Reading the interface of a minibinder against phosphoribosylglycinamide formyltransferase

The starting design was a 73-residue helical minibinder lying against phosphoribosylglycinamide formyltransferase from Spirochaetota. All structures and binding outcomes here were computed predictions, not measurements.

Target sequence: MPRIVVLVSGNGTNLQYLIDKVKSHELNVNISAVISDRECFALKRAEKEGIQSFCLNRKGKDFSKNLLSLLNKYADYIVCAGFLSIIDPPIIQKFKFRIINLHPALLPAFGGKGMFGNKVHRAVLDYGCKITGCTVHFVTDDIDGGPIILQYAIPVLDNDDEQSLAQRLSLFEHNILFESVKLLCENRLKVEGKKVNILHA

Starting binder: DLDKKIEIVIASDLFKDLKKMEETNAKKYIKEQKKKGKSEKTAIREYLRTDDGLKDMQLILLMIAQKKYIHKN

The two are predicted to dock like this:
């Protein structure tokens, strides 16, 4: 059974969705560890389910070394689910095409440095976008620029604020992350340049 | 027709997940109506005819269609 490590920085609702899918047997993986870069509620979700958890100090000089050590021990695949720290190139190279991330925009729009959480939704709203969405992609050295696995679009409504937009998007973020984890662990993703082809089961 | 769409949505894994998720309009509405004595089935069908419910249903139906397209290709 494939082992996934989930990387988190916040409330962990994407983590909870994956946990629920494992418990319902819709997702056949072992969530072998949950690793955070700071104290966050997602760690409590892992602890409640008896999943091994670690809290690393994102400001420590040994952060990447400690993260790599844990990933080597616990991960076949790595799932970034609201993880706000940058993953260093040695980790990316070791786990090439085995690290995926969920971003709350239609990449390549609204990606890059400083674009995370509600800041993304604020940028979408301030620009006057009529359409937004979410993207799951492979993590490479190009921040938010790796090959795209799945995307889903939603309309921006006239009276949306950051919270209403995030709330309406949340089910679909959870779902495309779950589907991407499933495809990744079933070895159904073929990367050719920037394109990701989904292979038949 | 709207009744057929409602039944498709009710049967979907997406809507089942939406009902369970923290702090959704669906979960809040259903919980409130059950406190007033309505059955869960009645509360769900009523929700899906509200403005919020129609928005949820439209996005769920679109994702169901998108997934069928992806699987065929």
């Amino acid at each position: 059974m494939p082992r996934i490590v989930v990387l988190v920085s916040g409330n962990g609702t994407n983590l909870q969705y994956l946990i629920d899918k494992v418990k319902s047997h819709e997702l056949n993986v072992n969530i072998s560890a949950v690793i955070s870069d700071r104290e966050c509620f997602a760690l409590k979700r892992a602890e409640k389910e008896g999943i091994q958890s670690f809290c690393l100090n994102r400001k420590g000089k040994d952060f990447s070394k400690n993260l790599l050590s844990l990933l080597n021990k616990y991960a076949d695949y790595i799932v970034c689910a609201g993880f706000l720290s940058i993953i260093d190139p040695p980790i990316i190279q070791k786990f090439k095409f085995r690290i995926i991330n969920l971003h709350p925009a239609l990449l390549p729009a609204f990606g890059g440095k400083g674009m995370f959480g509600n800041k993304v939704h604020r940028a979408v709203l301030d620009y006057g976008c009529k359409i937004t969405g979410c993207t799951v992609h492979f993590v490479t050295d190009d921040i938010d620029g790796g090959p795209i696995i799945l995307q889903y679009a939603i309309p921006v409504l006239d009276n949306d604020d950051e919270q209403s937009l995030a709330q309406r998007l949340s089910l679909f973020e959870h779902n495309i992350l779950f589907e991407s984890v499933k495809l990744l662990c079933e070895n159904r993703l073929k990367v050719e340049g920037k394109k990701v082809n989904i292979l038949h089961a | 027709d709207l009744d057929k769409k409602i039944e498709i949505v009710i049967a979907s894994d997406l809507f089942k997940d939406l009902k369970k998720m923290e702090e959704t309009n669906a979960k809040k509405y259903i919980k409130e109506q059950k406190k007033k004595g309505k059955s869960e089935k009645t509360a769900i069908r009523e929700y899906l005819r509200t403005d919020d419910g129609l928005k949820d249903m439209q996005l769920i139906l679109l994702m169901i269609a998108q997934k069928k397209y992806i699987h065929k290709n």

The binder's fifth helix laid L59, I60 and M63 across a largely hydrophobic target patch including Y152, L171 and F172. Further along, Q66 hydrogen-bonded to the backbone of target Q151, and K67 formed a salt bridge with target E179. From helix 2 and the following loop, binder L14, L18 and M21 met target L171, while D17 and E22 paired with target K21 and R45, respectively.

Round 1. E7D, E23G and M63L together were predicted to weaken binding greatly. Binder position 7 had no lasting target contact either way. L63 kept methionine's packing against target Y152, F172 and N175 but lost a backbone hydrogen bond to Y152. G23 lost one to target Q167, and neighbouring E22 lost its salt bridge, so glycine may have loosened this binder loop. The starting design was retained.

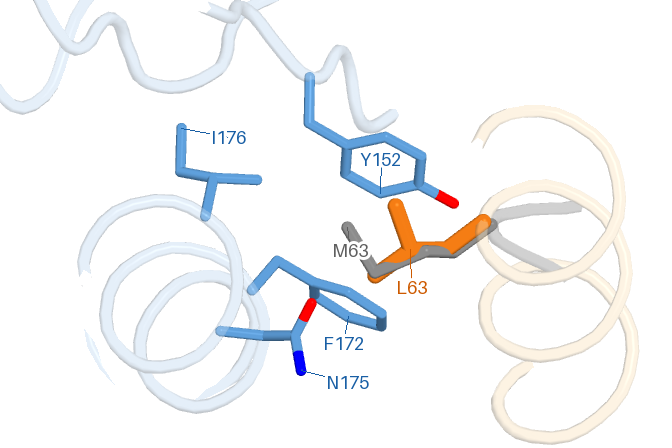
Binder mutation M63L, with the old side chain in gray, the new one in orange, and target Y152, F172, N175 and I176 in blue. In every panel, a dashed line is a polar contact in that particular model; the description keeps to bonds found in a majority of the models.

Round 2. E22K, E23A, N25I and K67P were predicted to impair binding severely. The variant could not be placed reliably, leaving its contacts unknown. The mutations removed the binder's charged partners for target R45 and E179 and put a helix-disrupting proline in helix 5, any of which could have contributed.

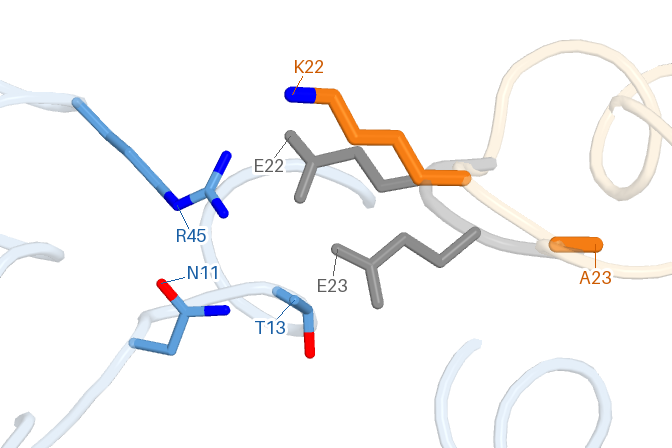
E22K and E23A, overlaid on the earlier design's pose, with target N11, T13 and R45.

Round 3. With L14A, E22D and L59V, predicted binding weakened sharply. No dependable arrangement emerged, but all three side chains became shorter. Binder L14 had rested against target L171 and N175, and L59 against target I154, R168 and F172, so smaller residues may have left gaps. Aspartate kept the charge of E22 with less reach toward target R45.

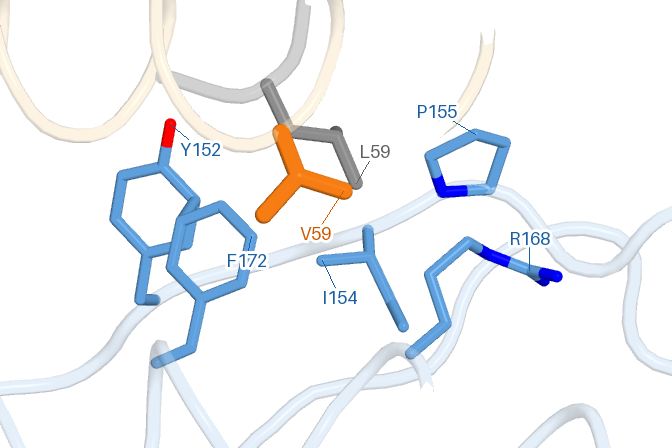
L59V with target Y152, I154, P155, R168 and F172.

Round 4. E7D, Q58E, M63L and H71L were predicted to improve binding, giving the best design so far. Binder H71 had only grazed target H200, whereas L71 lay against target L150 and E179. L63 added target L171 to its contacts, L62 reached target F172, and Q66 hydrogen-bonded to the backbone of target A153. Meanwhile, binder L14 and L18 eased away from target L171, E23 lost its backbone hydrogen bond, and D7 and E58 made no steady contact. Broader nonpolar packing along helix 5 plausibly explained the gain. Since E7D and M63L also appeared in round 1, E23G became the likelier cause of that loss.

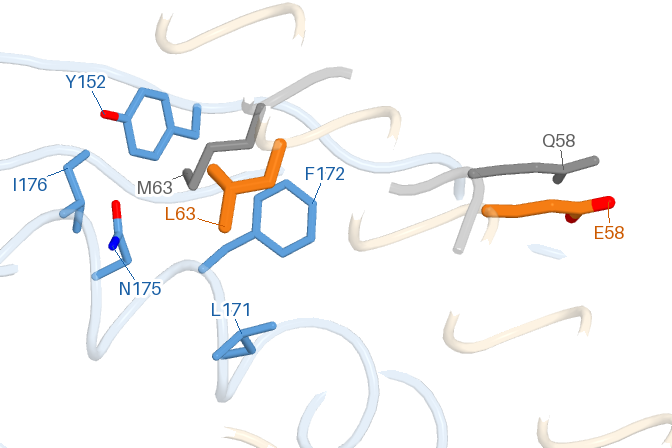
M63L and Q58E with target Y152, L171, F172, N175 and I176.

Round 5. L18I, E22Q, L63G and Q66N were predicted to weaken binding greatly relative to the round 4 design. Their new contacts were uncertain. Glycine removed the side chain that had nestled among target Y152, L171, F172 and N175, probably leaving a cavity and a less stable helix. Neutral binder Q22 also could not form a salt bridge with target R45.

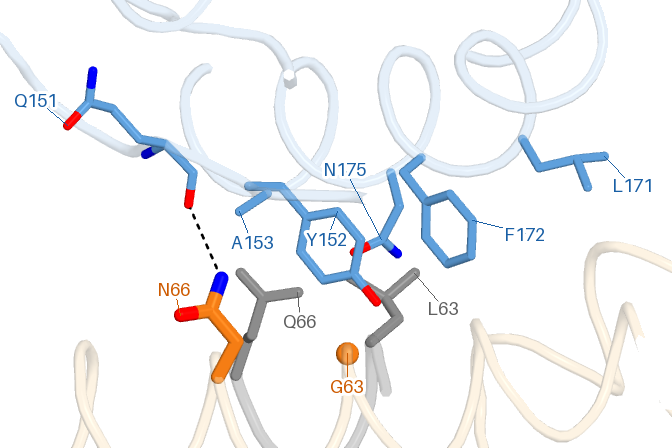
L63G and Q66N with target Q151, Y152, A153, L171, F172 and N175.

Round 6. The combination of M21R, E22Y, L62R and K67R was predicted to impair binding heavily. Binder R21 left methionine's place against target S170, L171 and H174 for target Y17 and D20. Y22 met target L171 and H174 instead of pairing with R45. R62 shifted from target F172 to P155, while R67 kept the bridge to target E179. The new contacts apparently did not repay those lost.

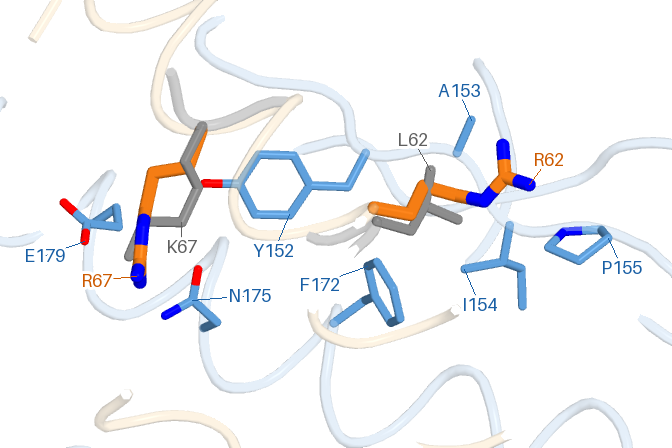
K67R and L62R among target residues including Y152, P155, F172 and E179.

Round 7. For D13S, E23A, N25D and Q66D, the prediction was much weaker binding. The variant's position on the target was unresolved. Binder Q66 had touched target Y152 and hydrogen-bonded to the backbone of A153. Aspartate is shorter and its charged side chain cannot donate a hydrogen bond, which may have mattered, although the changes near target Q167 could have too.

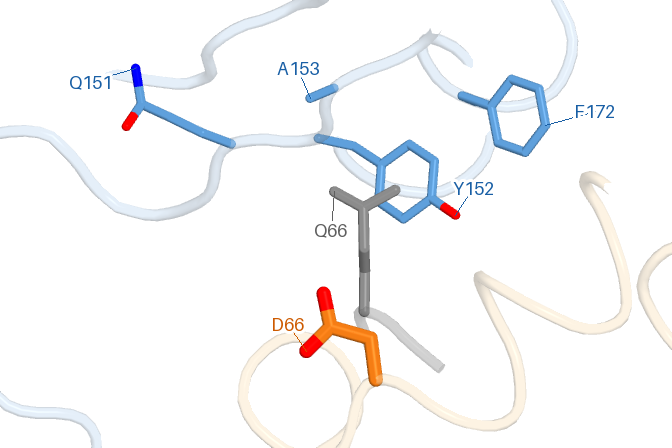
Q66D with target Q151, Y152, A153 and F172.

Round 8. D17Y, L59I, L62Y and L63W were predicted to weaken binding drastically. No trustworthy complex was obtained. All three binder leucines had contacted target F172, and two large rings plus a differently branched isoleucine may have crowded that patch. Replacing binder D17 also removed the charge that paired with target K21.

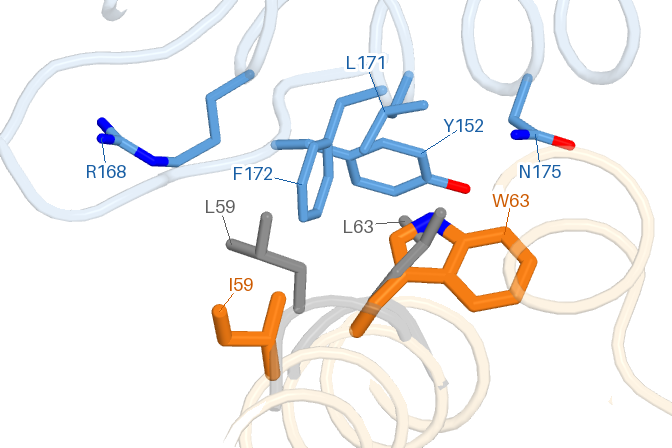
L63W and L59I with target Y152, R168, L171, F172 and N175.

Round 9. D13G, Y69L and K72G were predicted to strengthen binding, and all were carried into the best design so far. None of the new residues held a steady target contact. However, binder D13 had sat near the similarly negative target E26, and D17 now no longer lay close to it either, suggesting relief of repulsion. Binder L18 also regained target L171, while L14 loosened from target N175.

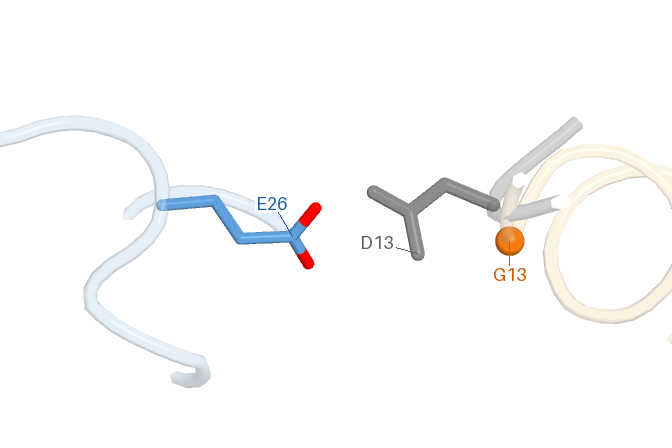
D13G with target E26.

Round 10. Introducing L14Y, L62K, L63Q and Q66N was predicted to impair binding severely. The modelled placement was too uncertain to read contacts from. Binder L62 and L63 had both covered target F172, and charged lysine and polar glutamine were probably poor substitutes there, because withdrawing such groups from water is costly.

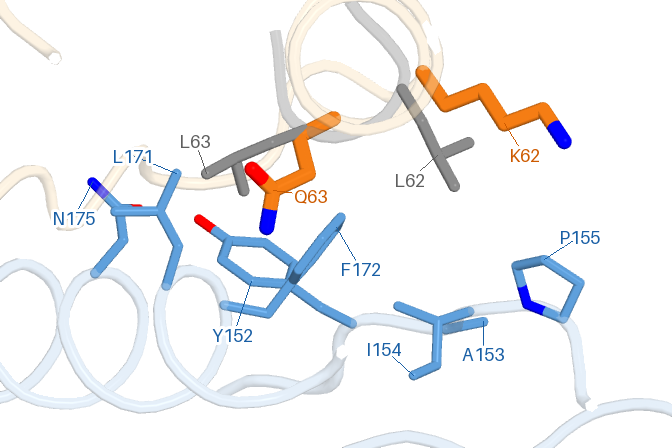
L63Q and L62K, overlaid on the earlier design's pose, with target residues including Y152, L171, F172 and N175.

Round 11. D1S, F15M, K19A and I44M were predicted to improve binding, making this variant the best design so far. None of these binder positions consistently touched the target before or after, and L18 lost its packing against target L171. The contacts did not explain the gain.

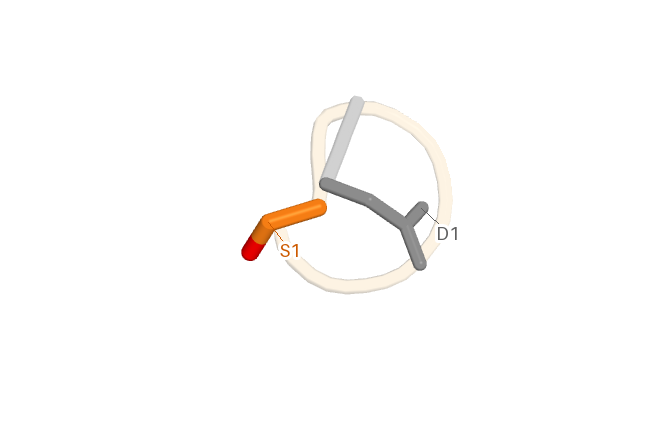
D1S, with no target residue near enough to draw.

Round 12. Under E22Q, L59V, L63N and K67R, predicted binding weakened greatly. Binder Q22 lost the salt bridge to target R45, and N63 kept only target F172, giving up Y152, L171 and N175. By contrast, V59 still met target R168 and F172, and R67 still paired with target E179, though with less packing. Positions 22 and 63 were thus the likelier causes, despite a restored backbone hydrogen bond between binder E23 and target Q167.

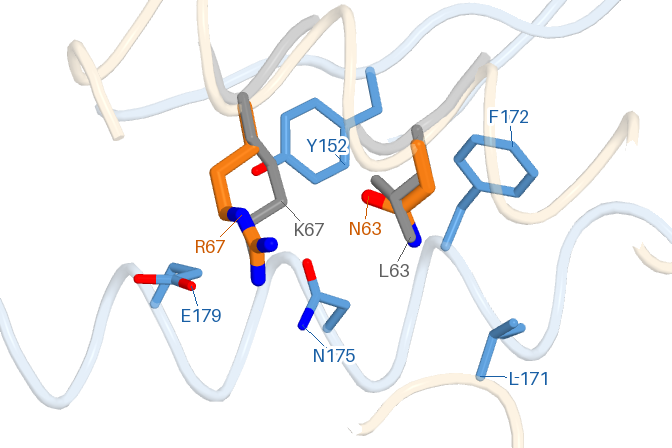
L63N and K67R with target Y152, L171, F172, N175 and E179.

Round 13. D17Y, M21G, L63W and K67I were predicted to impair binding sharply. Without a reliable structure, only the old contacts offered clues. The binder lost its charged partners for target K21 and E179, along with the methionine that had covered target S170, L171 and H174. Tryptophan may again have been too bulky, but it was never tested apart from D17Y.

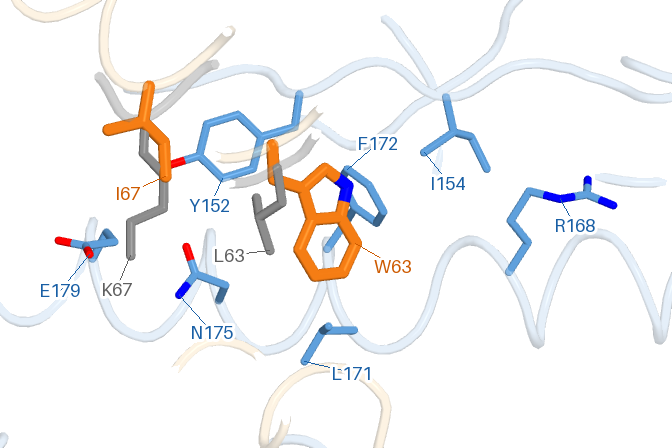
L63W and K67I, overlaid on the earlier design's pose, with target residues including Y152, F172, N175 and E179.

Round 14. Much weaker binding was predicted for D17N, L59A, I60V and L63D. How this variant sat remained unclear. Aspartate introduced a charge where binder L63 had lain among mostly nonpolar neighbours, alanine probably left target F172 less covered, and asparagine lacked the charge to pair with target K21.

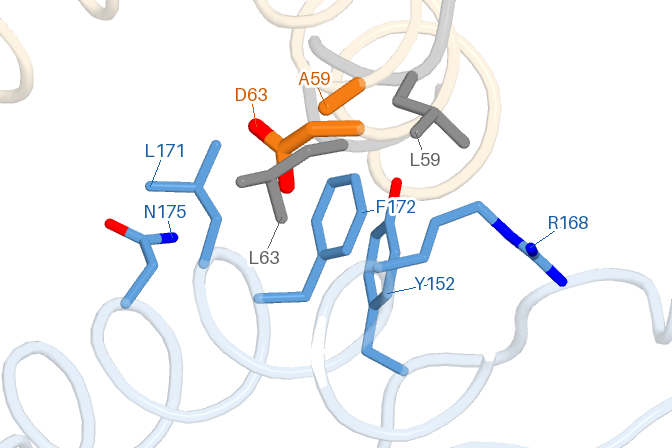
L63D and L59A with target Y152, R168, L171, F172 and N175.

Round 15. D3E, E23K, M44I and M57L were predicted to leave binding about unchanged, and were not kept. Binder position 23 only brushed target Q167 with either charge, and the others made no lasting contact. Since M44I undid a round 11 mutation, that methionine was probably not essential to the earlier gain.

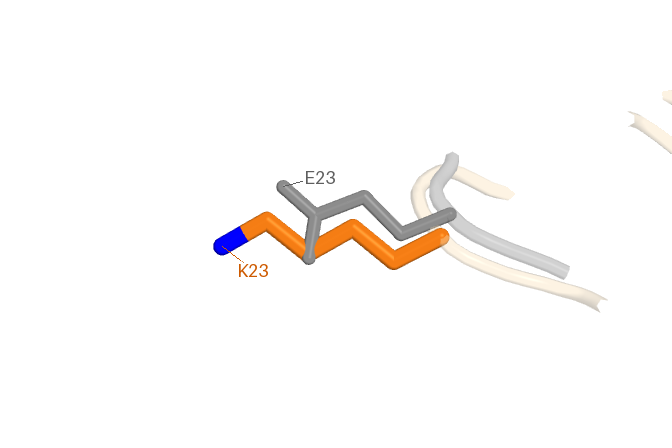
E23K, with no target residue near enough to draw.

The best design overall was that of round 11, which also carried the mutations of rounds 4 and 9. It was predicted to bind far more strongly than the start, with a confidently modelled interface.

Final binder: SLDKKIDIVIASGLMKDLAKMEETNAKKYIKEQKKKGKSEKTAMREYLRTDDGLKDMELILLLIAQKKLILGN

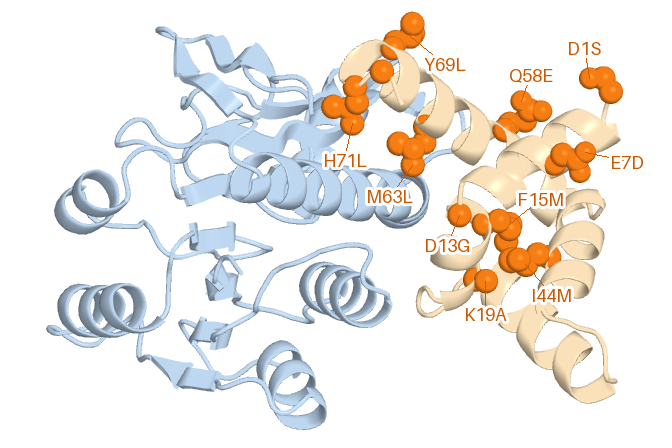
The final complex, with the target pale blue, the binder pale orange, and side chains that differ from the start as orange spheres.

The predictions favored medium-sized nonpolar side chains along helix 5: L59, L62 and L63 around target F172, extended by I70 against target Y152 and L71 against target E179. Binder M21 covered target S170, L171 and H174 from the loop. Around this core, they favored acidic D17 and E22 opposite target K21 and R45, basic K67 opposite target E179, and Q66 reaching the backbone of target A153. They disfavored glycine, polar, charged or very bulky residues at binder position 63, loss of those salt bridges, and probably negative charge near target E26. Because mutations always came in groups, each preference remained an inference.